# Side-chain variants of an antibody Fv against formate dehydrogenase

The surface this antibody Fv covers on formate dehydrogenase from Gammaproteobacteria consists of a short loop, the helices on either side of it, and part of a helix near the amino terminus.

Target sequence: MSSELDHLIKMINQIASNIAIGENDTVASEKVADHIRRFWAKSMKQQIISYVEQGGDQLQPAAIAAVRLLN

Starting Fv: VH: QVQLVQSGAEVKKPGASVKVSCKAFGYTFTNRAMHWVRQAPGQGLEWVGWINLGYGLTKYAQKFQGRVTMTRDTSISTAYMELSRLRSDDTAVYYCARLSRKWGVLAFEVWGQGTMVTVSS VL: DIQMTQSPSSVSASVGDRVTIACRASQDINNNLNWYQQRPGKAPQLLIYAASSLQSGVPSRFSGSGSGTDFTLTINSLQPEDFATYYCQQTFKAPLTFGGGTKLEIK

This is the structural model for those sequences.
Amino acid sequence: MSSELDHLIKMINQIASNIAIGENDTVASEKVADHIRRFWAKSMKQQIISYVEQGGDQLQPAAIAAVRLLN
Amino acid sequence: QVQLVQSGAEVKKPGASVKVSCKAFGYTFTNRAMHWVRQAPGQGLEWVGWINLGYGLTKYAQKFQGRVTMTRDTSISTAYMELSRLRSDDTAVYYCARLSRKWGVLAFEVWGQGTMVTVSS
Amino acid sequence: DIQMTQSPSSVSASVGDRVTIACRASQDINNNLNWYQQRPGKAPQLLIYAASSLQSGVPSRFSGSGSGTDFTLTINSLQPEDFATYYCQQTFKAPLTFGGGTKLEIK
Repeated sequence: MSSELDHLIKMINQIASNIAIGENDTVASEKVADHIRRFWAKSMKQQIISYVEQGGDQLQPAAIAAVRLLN
Repeated sequence: QVQLVQSGAEVKKPGASVKVSCKAFGYTFTNRAMHWVRQAPGQGLEWVGWINLGYGLTKYAQKFQGRVTMTRDTSISTAYMELSRLRSDDTAVYYCARLSRKWGVLAFEVWGQGTMVTVSS
Repeated sequence: DIQMTQSPSSVSASVGDRVTIACRASQDINNNLNWYQQRPGKAPQLLIYAASSLQSGVPSRFSGSGSGTDFTLTINSLQPEDFATYYCQQTFKAPLTFGGGTKLEIK
């Protein structure tokens, strides 16, 4: 049974991979951040923000950058 | 089999800088952070910050902003922490540490042996 | 910053005793709490993560409990190798903060 955080990490990497096709890192990170703002619950955002604050292990570059845009 | 090996003890005067190294052995993921934690003699543990080994991104605790610089050399799997304008209260053992490789586990599973930095006049 | 308060700061106990160590967070951290053991002259070692999950290779006499703000580390049937200092640590929000430590001394 995977934790909610495990699922969030896999999800954001998948989103970043799909969005990054054909995009530069800045555009990709902005699109990923927009997706999270619009579709993720507050508790999900809090968890992924805390994870990046602790190094964001195993996150793709666009995913880390996107989370940092959320503040 | 992951092991973190740190550089040797340092003795410095106030105002100087020190650069501590931490070399990773075994399997290493470049998209992982290396954390630094210090411990003054007879005191508790204090988090200094992290560097992401793949991207070079850093996060420092506020009290070290402006005095600490973390860098890495991915070709030799080594992270560095440099602390400038040393004061006597920077005397501590400095540890590098890595989080568990298990997904979503936020715990320091692997620690270096520590580097004693002594700052005295 | 999230303050982590450990109590007691030290405890003396005998081999075979049950020892409990408390850790309180200044705000709700859910289950985002780790316990570490540090023997003199050595680096800390992870005992428990996520409040109650036992790290691989750690003896089953160690257990963790609690959530929110109040957490407990329990050592059942204390062994001579268990004298060390114990630290809790929150992983809810940076800066990652540790409790002040509890020194366990064997009588």

None of these binders has been made or assayed; structures and outcomes alike are computed. Numbering is sequential along each chain, and binder residues are marked VH or VL. Each design mutates the running best, which is initially the starting Fv.

## VH Trp103Arg

VH Trp103 lies in CDR-H3, with unknown contacts because the starting Fv cannot be placed reliably on the target. The short version: likely better binding.

The arginine rests against target Asp6, Ile9 and Lys10 and forms a salt bridge with Asp6. That pairing, unavailable to tryptophan, probably outweighs repulsion from target Lys10. This design becomes the running best.

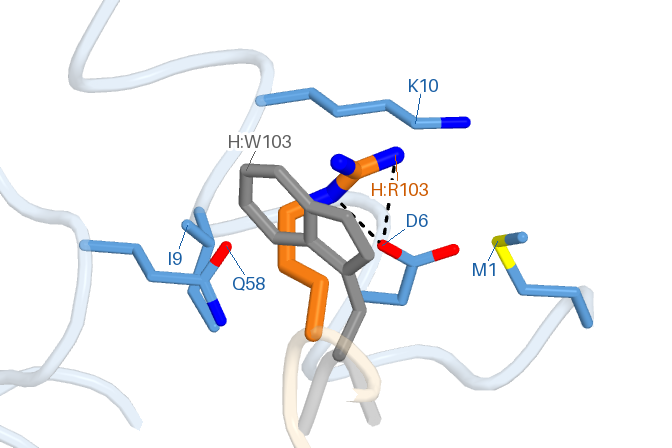
VH Trp103Arg near target Asp6, Ile9 and Lys10, with the old side chain gray, the new one orange and target residues blue. The close-ups each come from a single predicted structure, whose polar contacts are dashed; the text goes by what most predictions agree on, which may be fewer bonds.

## VH Leu106Phe

VH Leu106, in CDR-H3, nestles against target Tyr51 and Gln54. The variant is predicted to bind far less strongly than the running best.

No dependable binding arrangement emerges. Phenylalanine is also hydrophobic, so its flat, bulky shape may be the difficulty. Leucine stays.

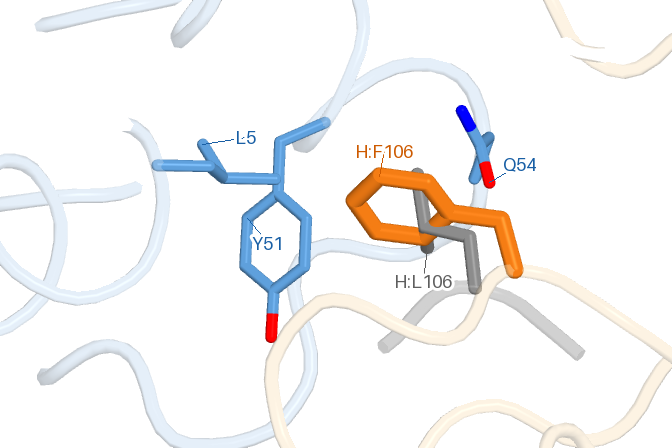
VH Leu106Phe beside target Leu5, Tyr51 and Gln54.

## VH Arg101Thr

VH Arg101, in CDR-H3, hydrogen-bonds through its backbone to target Gln58. With threonine here, the modelled hold on the target is about the same.

The bond persists, which may explain the tolerance. VH Arg32 and His35 gain packing against target Gln58 and Gln54 respectively, while VH Leu99 leaves target Asp57. The running best is unchanged.

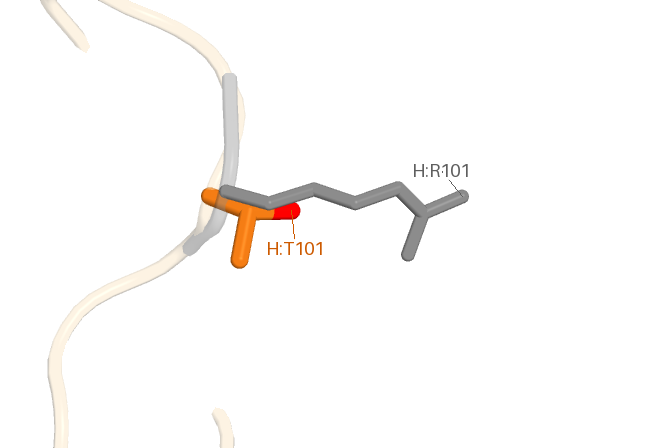
VH Arg101Thr, with no target residue near enough to draw.

## VH Asn31Val, VH Gly104Phe and VL Leu96Met

VH Asn31 (CDR-H1) shares a backbone-to-backbone hydrogen bond with target Gln58. VH Gly104 (CDR-H3) grazes target Leu5, Asp6, Ile9 and Tyr51, and VL Leu96 (CDR-L3) leans on target Gln54. In this binder, the mutations sharply reduce predicted binding.

Placement becomes uncertain, and the design is dropped. A ring replacing glycine could crowd the amino-terminal helix, although that mutation is not isolated.

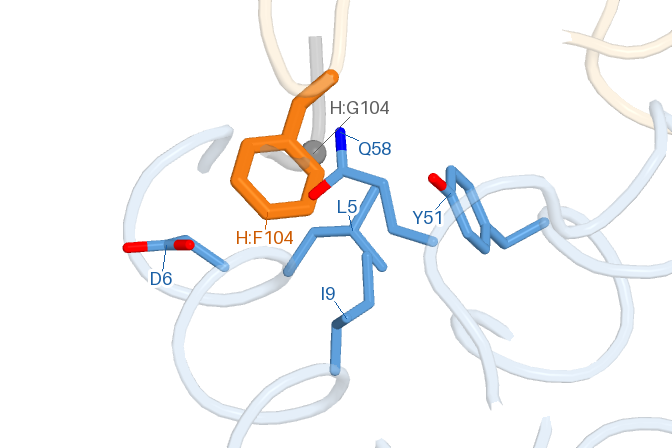
VH Gly104Phe among target Leu5, Asp6, Ile9 and Tyr51.

## VH Asn31Val, Lys59Glu and Leu99Phe

VH Asn31 bonds to the backbone of target Gln58, VH Lys59 (CDR-H2) lies against target Glu53, and VH Leu99 (CDR-H3) meets target Asp57. Introduced into the running best, these mutations produce a large predicted loss in binding.

The new contacts cannot be assigned. Glutamate beside target Glu53 could be repelled, but either companion mutation may contribute. None is kept.

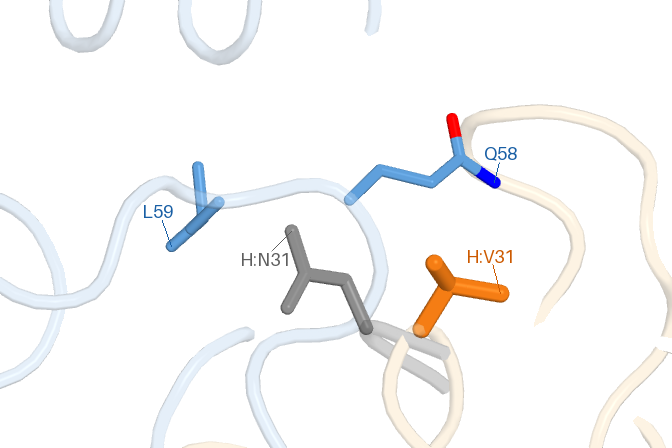
VH Asn31Val near target Gln58 and Leu59.

## VH Arg103Asn and Gly104Leu

VH Arg103 pairs with target Asp6, while VH Gly104 skims the same helix. In short, binding is likely much worse.

The Fv has no clear placement, and both mutations are discarded. Asparagine cannot form the salt bridge, and leucine may crowd or stiffen the loop; the effects cannot be separated.

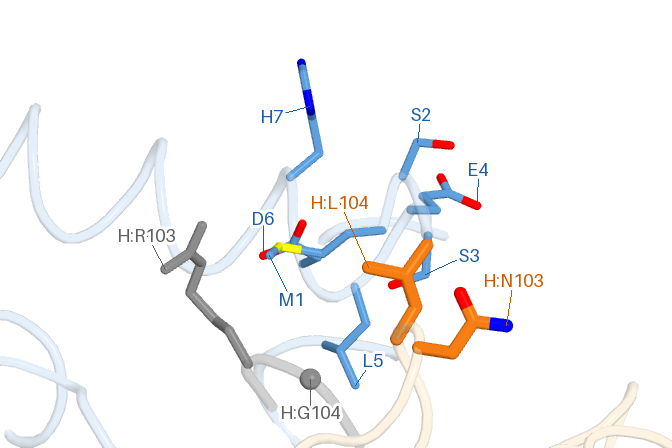
VH Arg103Asn and Gly104Leu, overlaid on the earlier pose, beside target Met1 through His7.

## VH Arg101Tyr and Leu106His

The backbone of VH Arg101 bonds to target Gln58, and VH Leu106 sits against target Tyr51 and Gln54. This variant is expected to bind less strongly than the running best.

Its geometry is unresolved, and it is set aside. Polar histidine may replace leucine's packing poorly, though the tyrosine could also carry a cost.

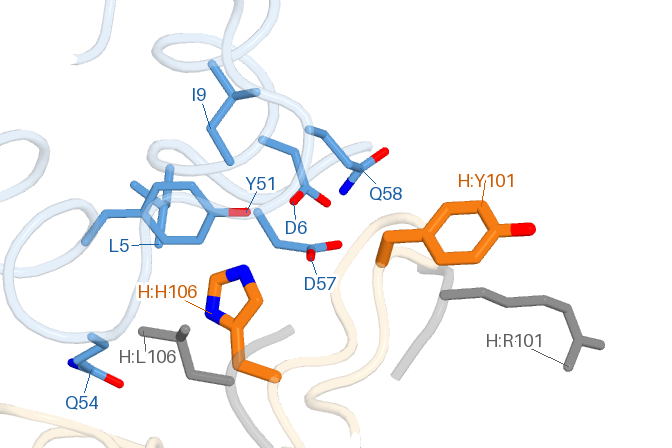
VH Leu106His and Arg101Tyr with target Tyr51, Gln54, Asp57 and Gln58.

## VH Leu53Thr, Arg101Lys and Leu106Ile

VH Leu53 (CDR-H2) has no consistent partner, whereas VH Arg101 bonds to target Gln58 and VH Leu106 contacts target Tyr51 and Gln54. With these mutations, the computed hold loosens greatly.

No trustworthy complex results, and none is retained. Isoleucine branches closer to the backbone than leucine, so shape may again matter at VH 106, but the other mutations confound that reading.

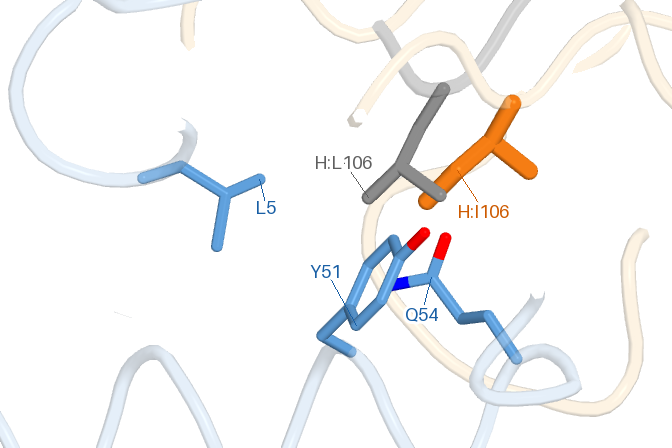
VH Leu106Ile beside target Leu5, Tyr51 and Gln54.

## VH Gly104Phe and VL Phe92Gly

VH Gly104 brushes the target's amino-terminal helix and Tyr51, and the backbone of VL Phe92 (CDR-L3) hydrogen-bonds to target Ser50. In this binder, the pair greatly reduces modelled binding.

The arrangement is indeterminate, and the pair is dropped. Bulk at VH 104 is again suspect, while glycine could make CDR-L3 too flexible.

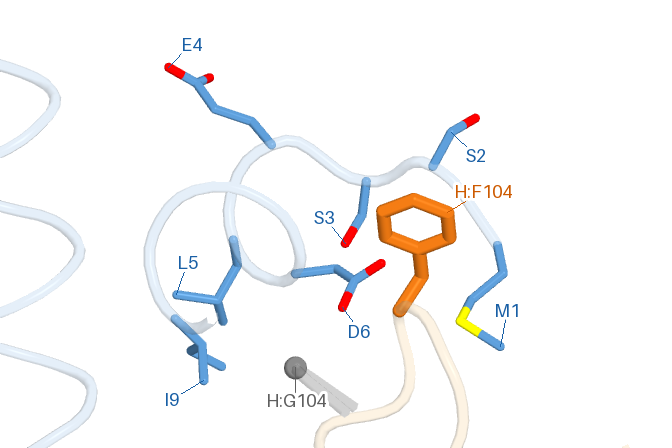
VH Gly104Phe, superposed on the earlier pose, near target Leu5, Asp6 and Ile9.

## VH Tyr55Phe, VH Gly104Lys and VL Leu96Tyr

VH Tyr55 (CDR-H2) covers target Pro61 and Ile64, VH Gly104 skims the amino-terminal helix, and VL Leu96 meets target Gln54. Introduced together, the mutations produce a steep loss in predicted binding.

Without a reliable structure, crowding at VH 104 or VL 96 is only a plausible explanation. The running best stands.

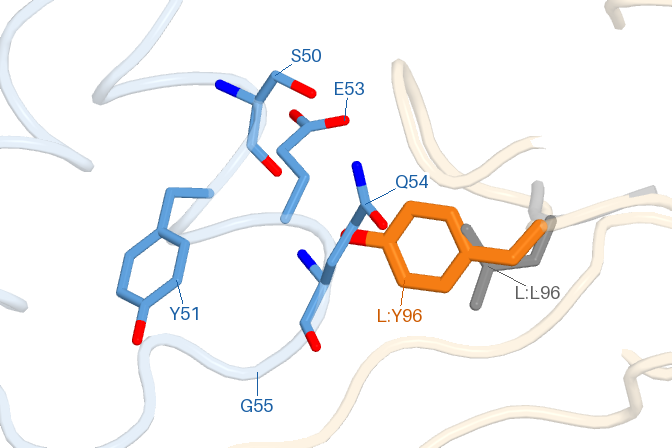
VL Leu96Tyr, overlaid on the earlier pose, near target Glu53, Gln54 and Gly55.

## VH His35Gln, VH Leu106Gln and VL Phe92Thr

VH His35 (CDR-H1) hydrogen-bonds to the backbone of target Gln54, VH Leu106 abuts target Tyr51 and Gln54, and VL Phe92 makes its backbone bond to target Ser50. The short version: likely worse binding.

The contacts are uncertain, and the design is not kept. Glutamine may suit leucine's packing site poorly, though any of the mutations could be responsible.

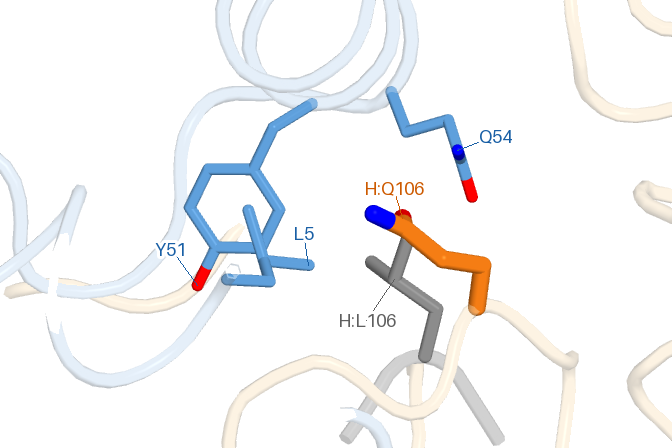
VH Leu106Gln beside target Leu5, Tyr51 and Gln54.

## VH Leu57Asp and VL Leu96Ser

VH Leu57 (CDR-H2) only just reaches target Ile64 and Arg68, while VL Leu96 rests on target Gln54. The variant is predicted to bind more strongly than the running best.

The new aspartate forms a salt bridge with target Arg68. The serine merely grazes target Gln54, and VH Leu99 loses its packing against target Asp57. The charge pair is the likeliest benefit, although neither mutation is tried alone. Both carry forward.

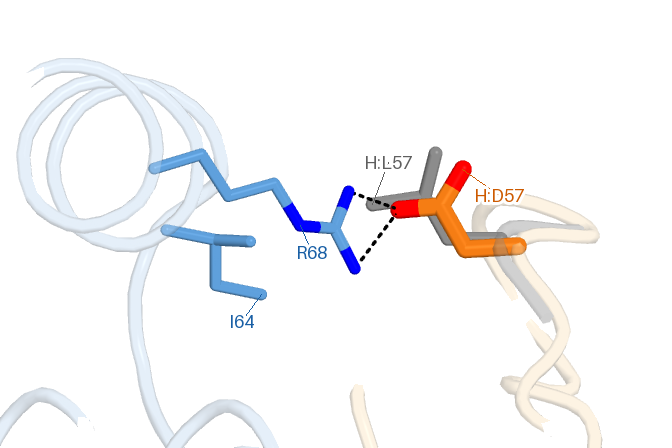
VH Leu57Asp with target Ile64 and Arg68.

## VH Lys59His

VH Lys59 lies along target Glu53. With histidine here, the predicted hold is essentially unchanged.

Histidine makes only glancing contact with that glutamate, suggesting that close packing here contributes little. Lysine remains.

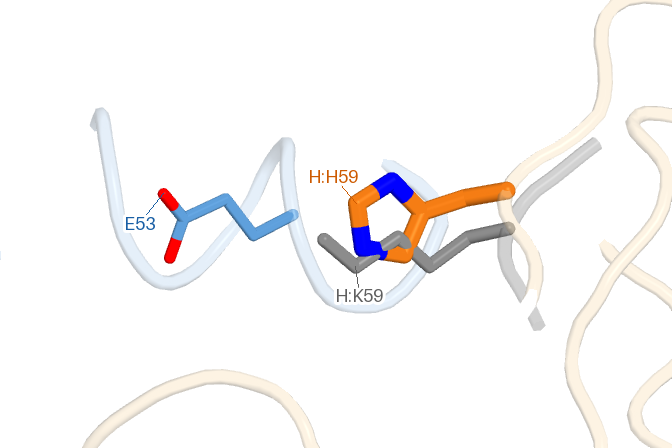
VH Lys59His beside target Glu53.

## VH Ala33Tyr, VH Arg101Thr and VL Ser53Asn

VH Ala33 (CDR-H1) sits on target Gly55 and hydrogen-bonds through its backbone to target Asp57. VH Arg101 bonds to target Gln58, and VL Ser53 (CDR-L2) brushes target Met1. In this binder, the combination strongly boosts predicted binding.

Tyrosine preserves alanine's contacts and adds packing against target Asp57. Threonine keeps the backbone bond, and asparagine has no stable partner. VH His35 now lies against target Gly55 and bonds to its backbone, while the VH Gly104 backbone bonds to target Gln58. In exchange, VH Asn31 loses its bond to target Gln58, and VH Trp50 its packing against target Glu53 and Gln54.

Fuller coverage of the loop by tyrosine is a plausible cause, but the gain belongs to the set, which is carried forward whole.

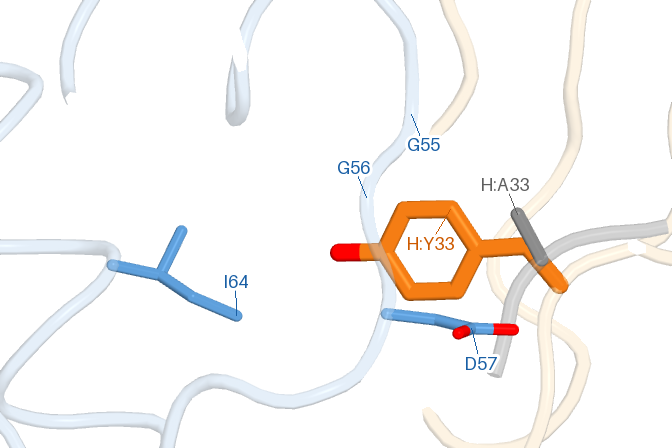
VH Ala33Tyr with target Gly55, Gly56, Asp57 and Ile64.

## VH Val105Arg

VH Val105, in CDR-H3, makes no lasting target contact. Introduced into the running best, arginine produces a large computed loss in binding.

It scarcely reaches target Tyr51, while VH His35 loses its contacts with target Gly55 and VH Thr101 its bond to target Gln58. The long, charged side chain may disturb how the binding loops sit. Valine stays.

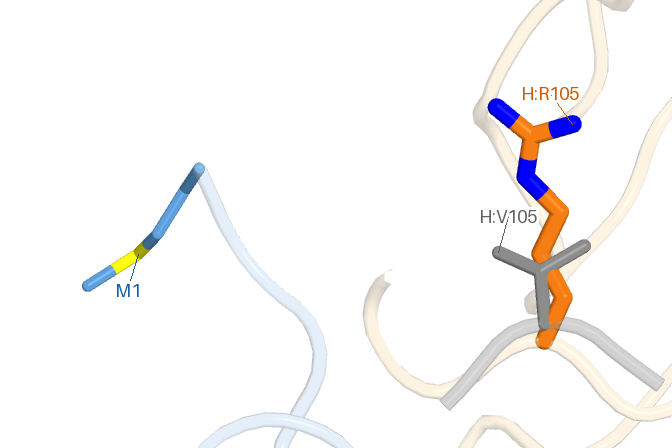
VH Val105Arg near target Met1.

## VH Tyr33Arg and Arg103Gly

VH Tyr33 covers target Gly55 and Asp57. VH Arg103 contacts target Asp6, Ile9, Lys10 and Gln58, engaging both the charge and the backbone of Asp6. In brief, binding is likely far worse.

VH Arg33 retains tyrosine's contacts, but glycine loses the salt bridge and most of the packing. Hydrogen bonds from VH His35 and Thr101 also disappear, as does packing by VH Lys59. Removing the side chain at VH 103 is probably the larger cost. Neither mutation is kept.

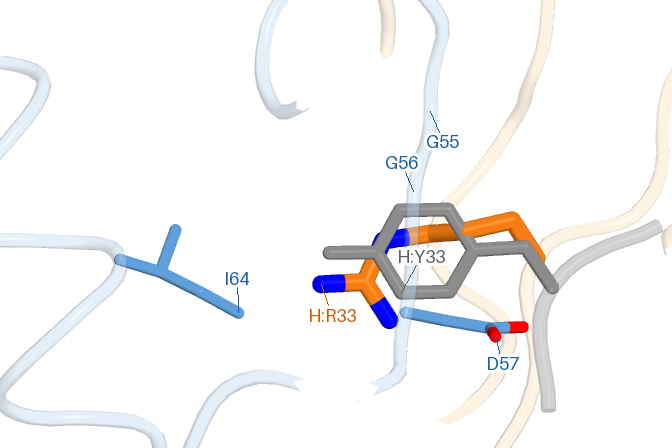
VH Tyr33Arg with target Gly55, Gly56, Asp57 and Ile64.

## VH Trp50His and Arg103Trp

VH Trp50 (CDR-H2) hydrogen-bonds to the backbone of target Glu53 and rests on target Gly55, while VH Arg103 pairs with target Asp6. The variant is expected to bind much less strongly than the running best.

Histidine keeps the packing without the bond. The new tryptophan lies against target Ile9, Lys10 and Gln58 but leaves Asp6. VH Tyr33 gains a hydrogen bond to target Arg68, while VH His35 and Thr101 lose their loop contacts. Bulk seems a poor substitute for the salt bridge, though both mutations may contribute. Neither is retained.

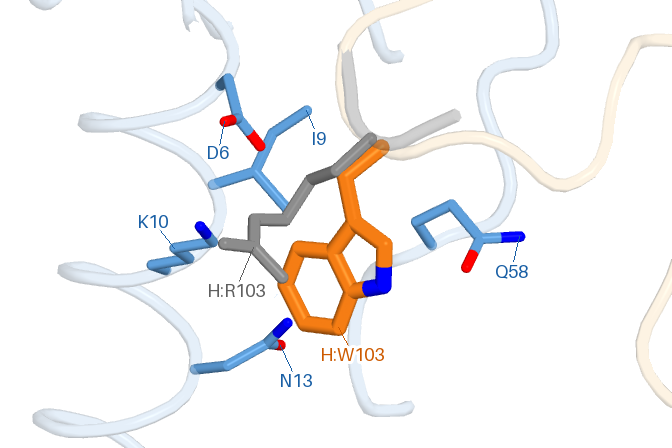
VH Arg103Trp among target Asp6, Ile9, Lys10 and Gln58.

## The complex and what the target favors

The best design overall combines VH Ala33Tyr, Leu57Asp, Arg101Thr and Trp103Arg with VL Ser53Asn and Leu96Ser. It is predicted to bind far better than the starting Fv, through a confidently modelled interface.

Final Fv: VH: QVQLVQSGAEVKKPGASVKVSCKAFGYTFTNRYMHWVRQAPGQGLEWVGWINLGYGDTKYAQKFQGRVTMTRDTSISTAYMELSRLRSDDTAVYYCARLSTKRGVLAFEVWGQGTMVTVSS VL: DIQMTQSPSSVSASVGDRVTIACRASQDINNNLNWYQQRPGKAPQLLIYAASNLQSGVPSRFSGSGSGTDFTLTINSLQPEDFATYYCQQTFKAPSTFGGGTKLEIK

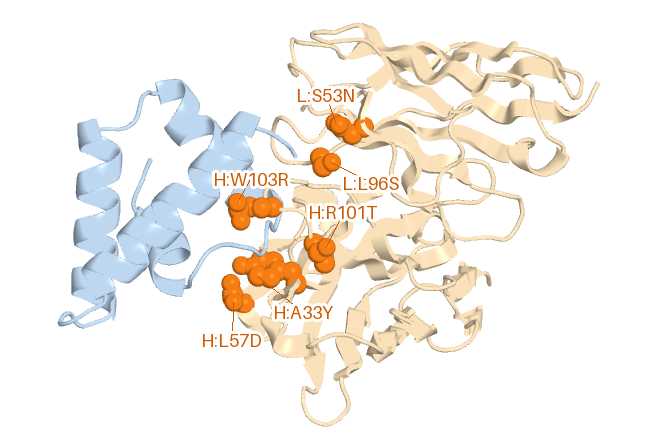
The final complex, with the target pale blue, the binder pale orange and side chains that differ from the start as orange spheres.

The predictions favor complementary charges facing the helices: arginine at VH 103 for target Asp6 and, on less direct evidence, aspartate at VH 57 for target Arg68.

Around the target loop, they favor aromatic packing with hydrogen bonds involving the backbone. VH Tyr33, His35 and Trp50 gather on target Gly55, and VH Arg32 pairs with target Asp57. VH Leu106 fits against target Tyr51 and Gln54, and VH Tyr55 covers target Pro61. The backbones of VH Thr101 and Gly104 engage target Gln58, while those of VL Thr91 and Phe92 engage target Gln54 and Ser50 respectively.

There is room for arginine or threonine at VH 101, and for lysine or histidine at VH 59. The predictions disfavor removing VH Arg103, placing arginine at VH 105, and replacing VH Leu106, most clearly with phenylalanine. They also favor keeping VH 104 as glycine, although larger residues there appear only alongside other mutations.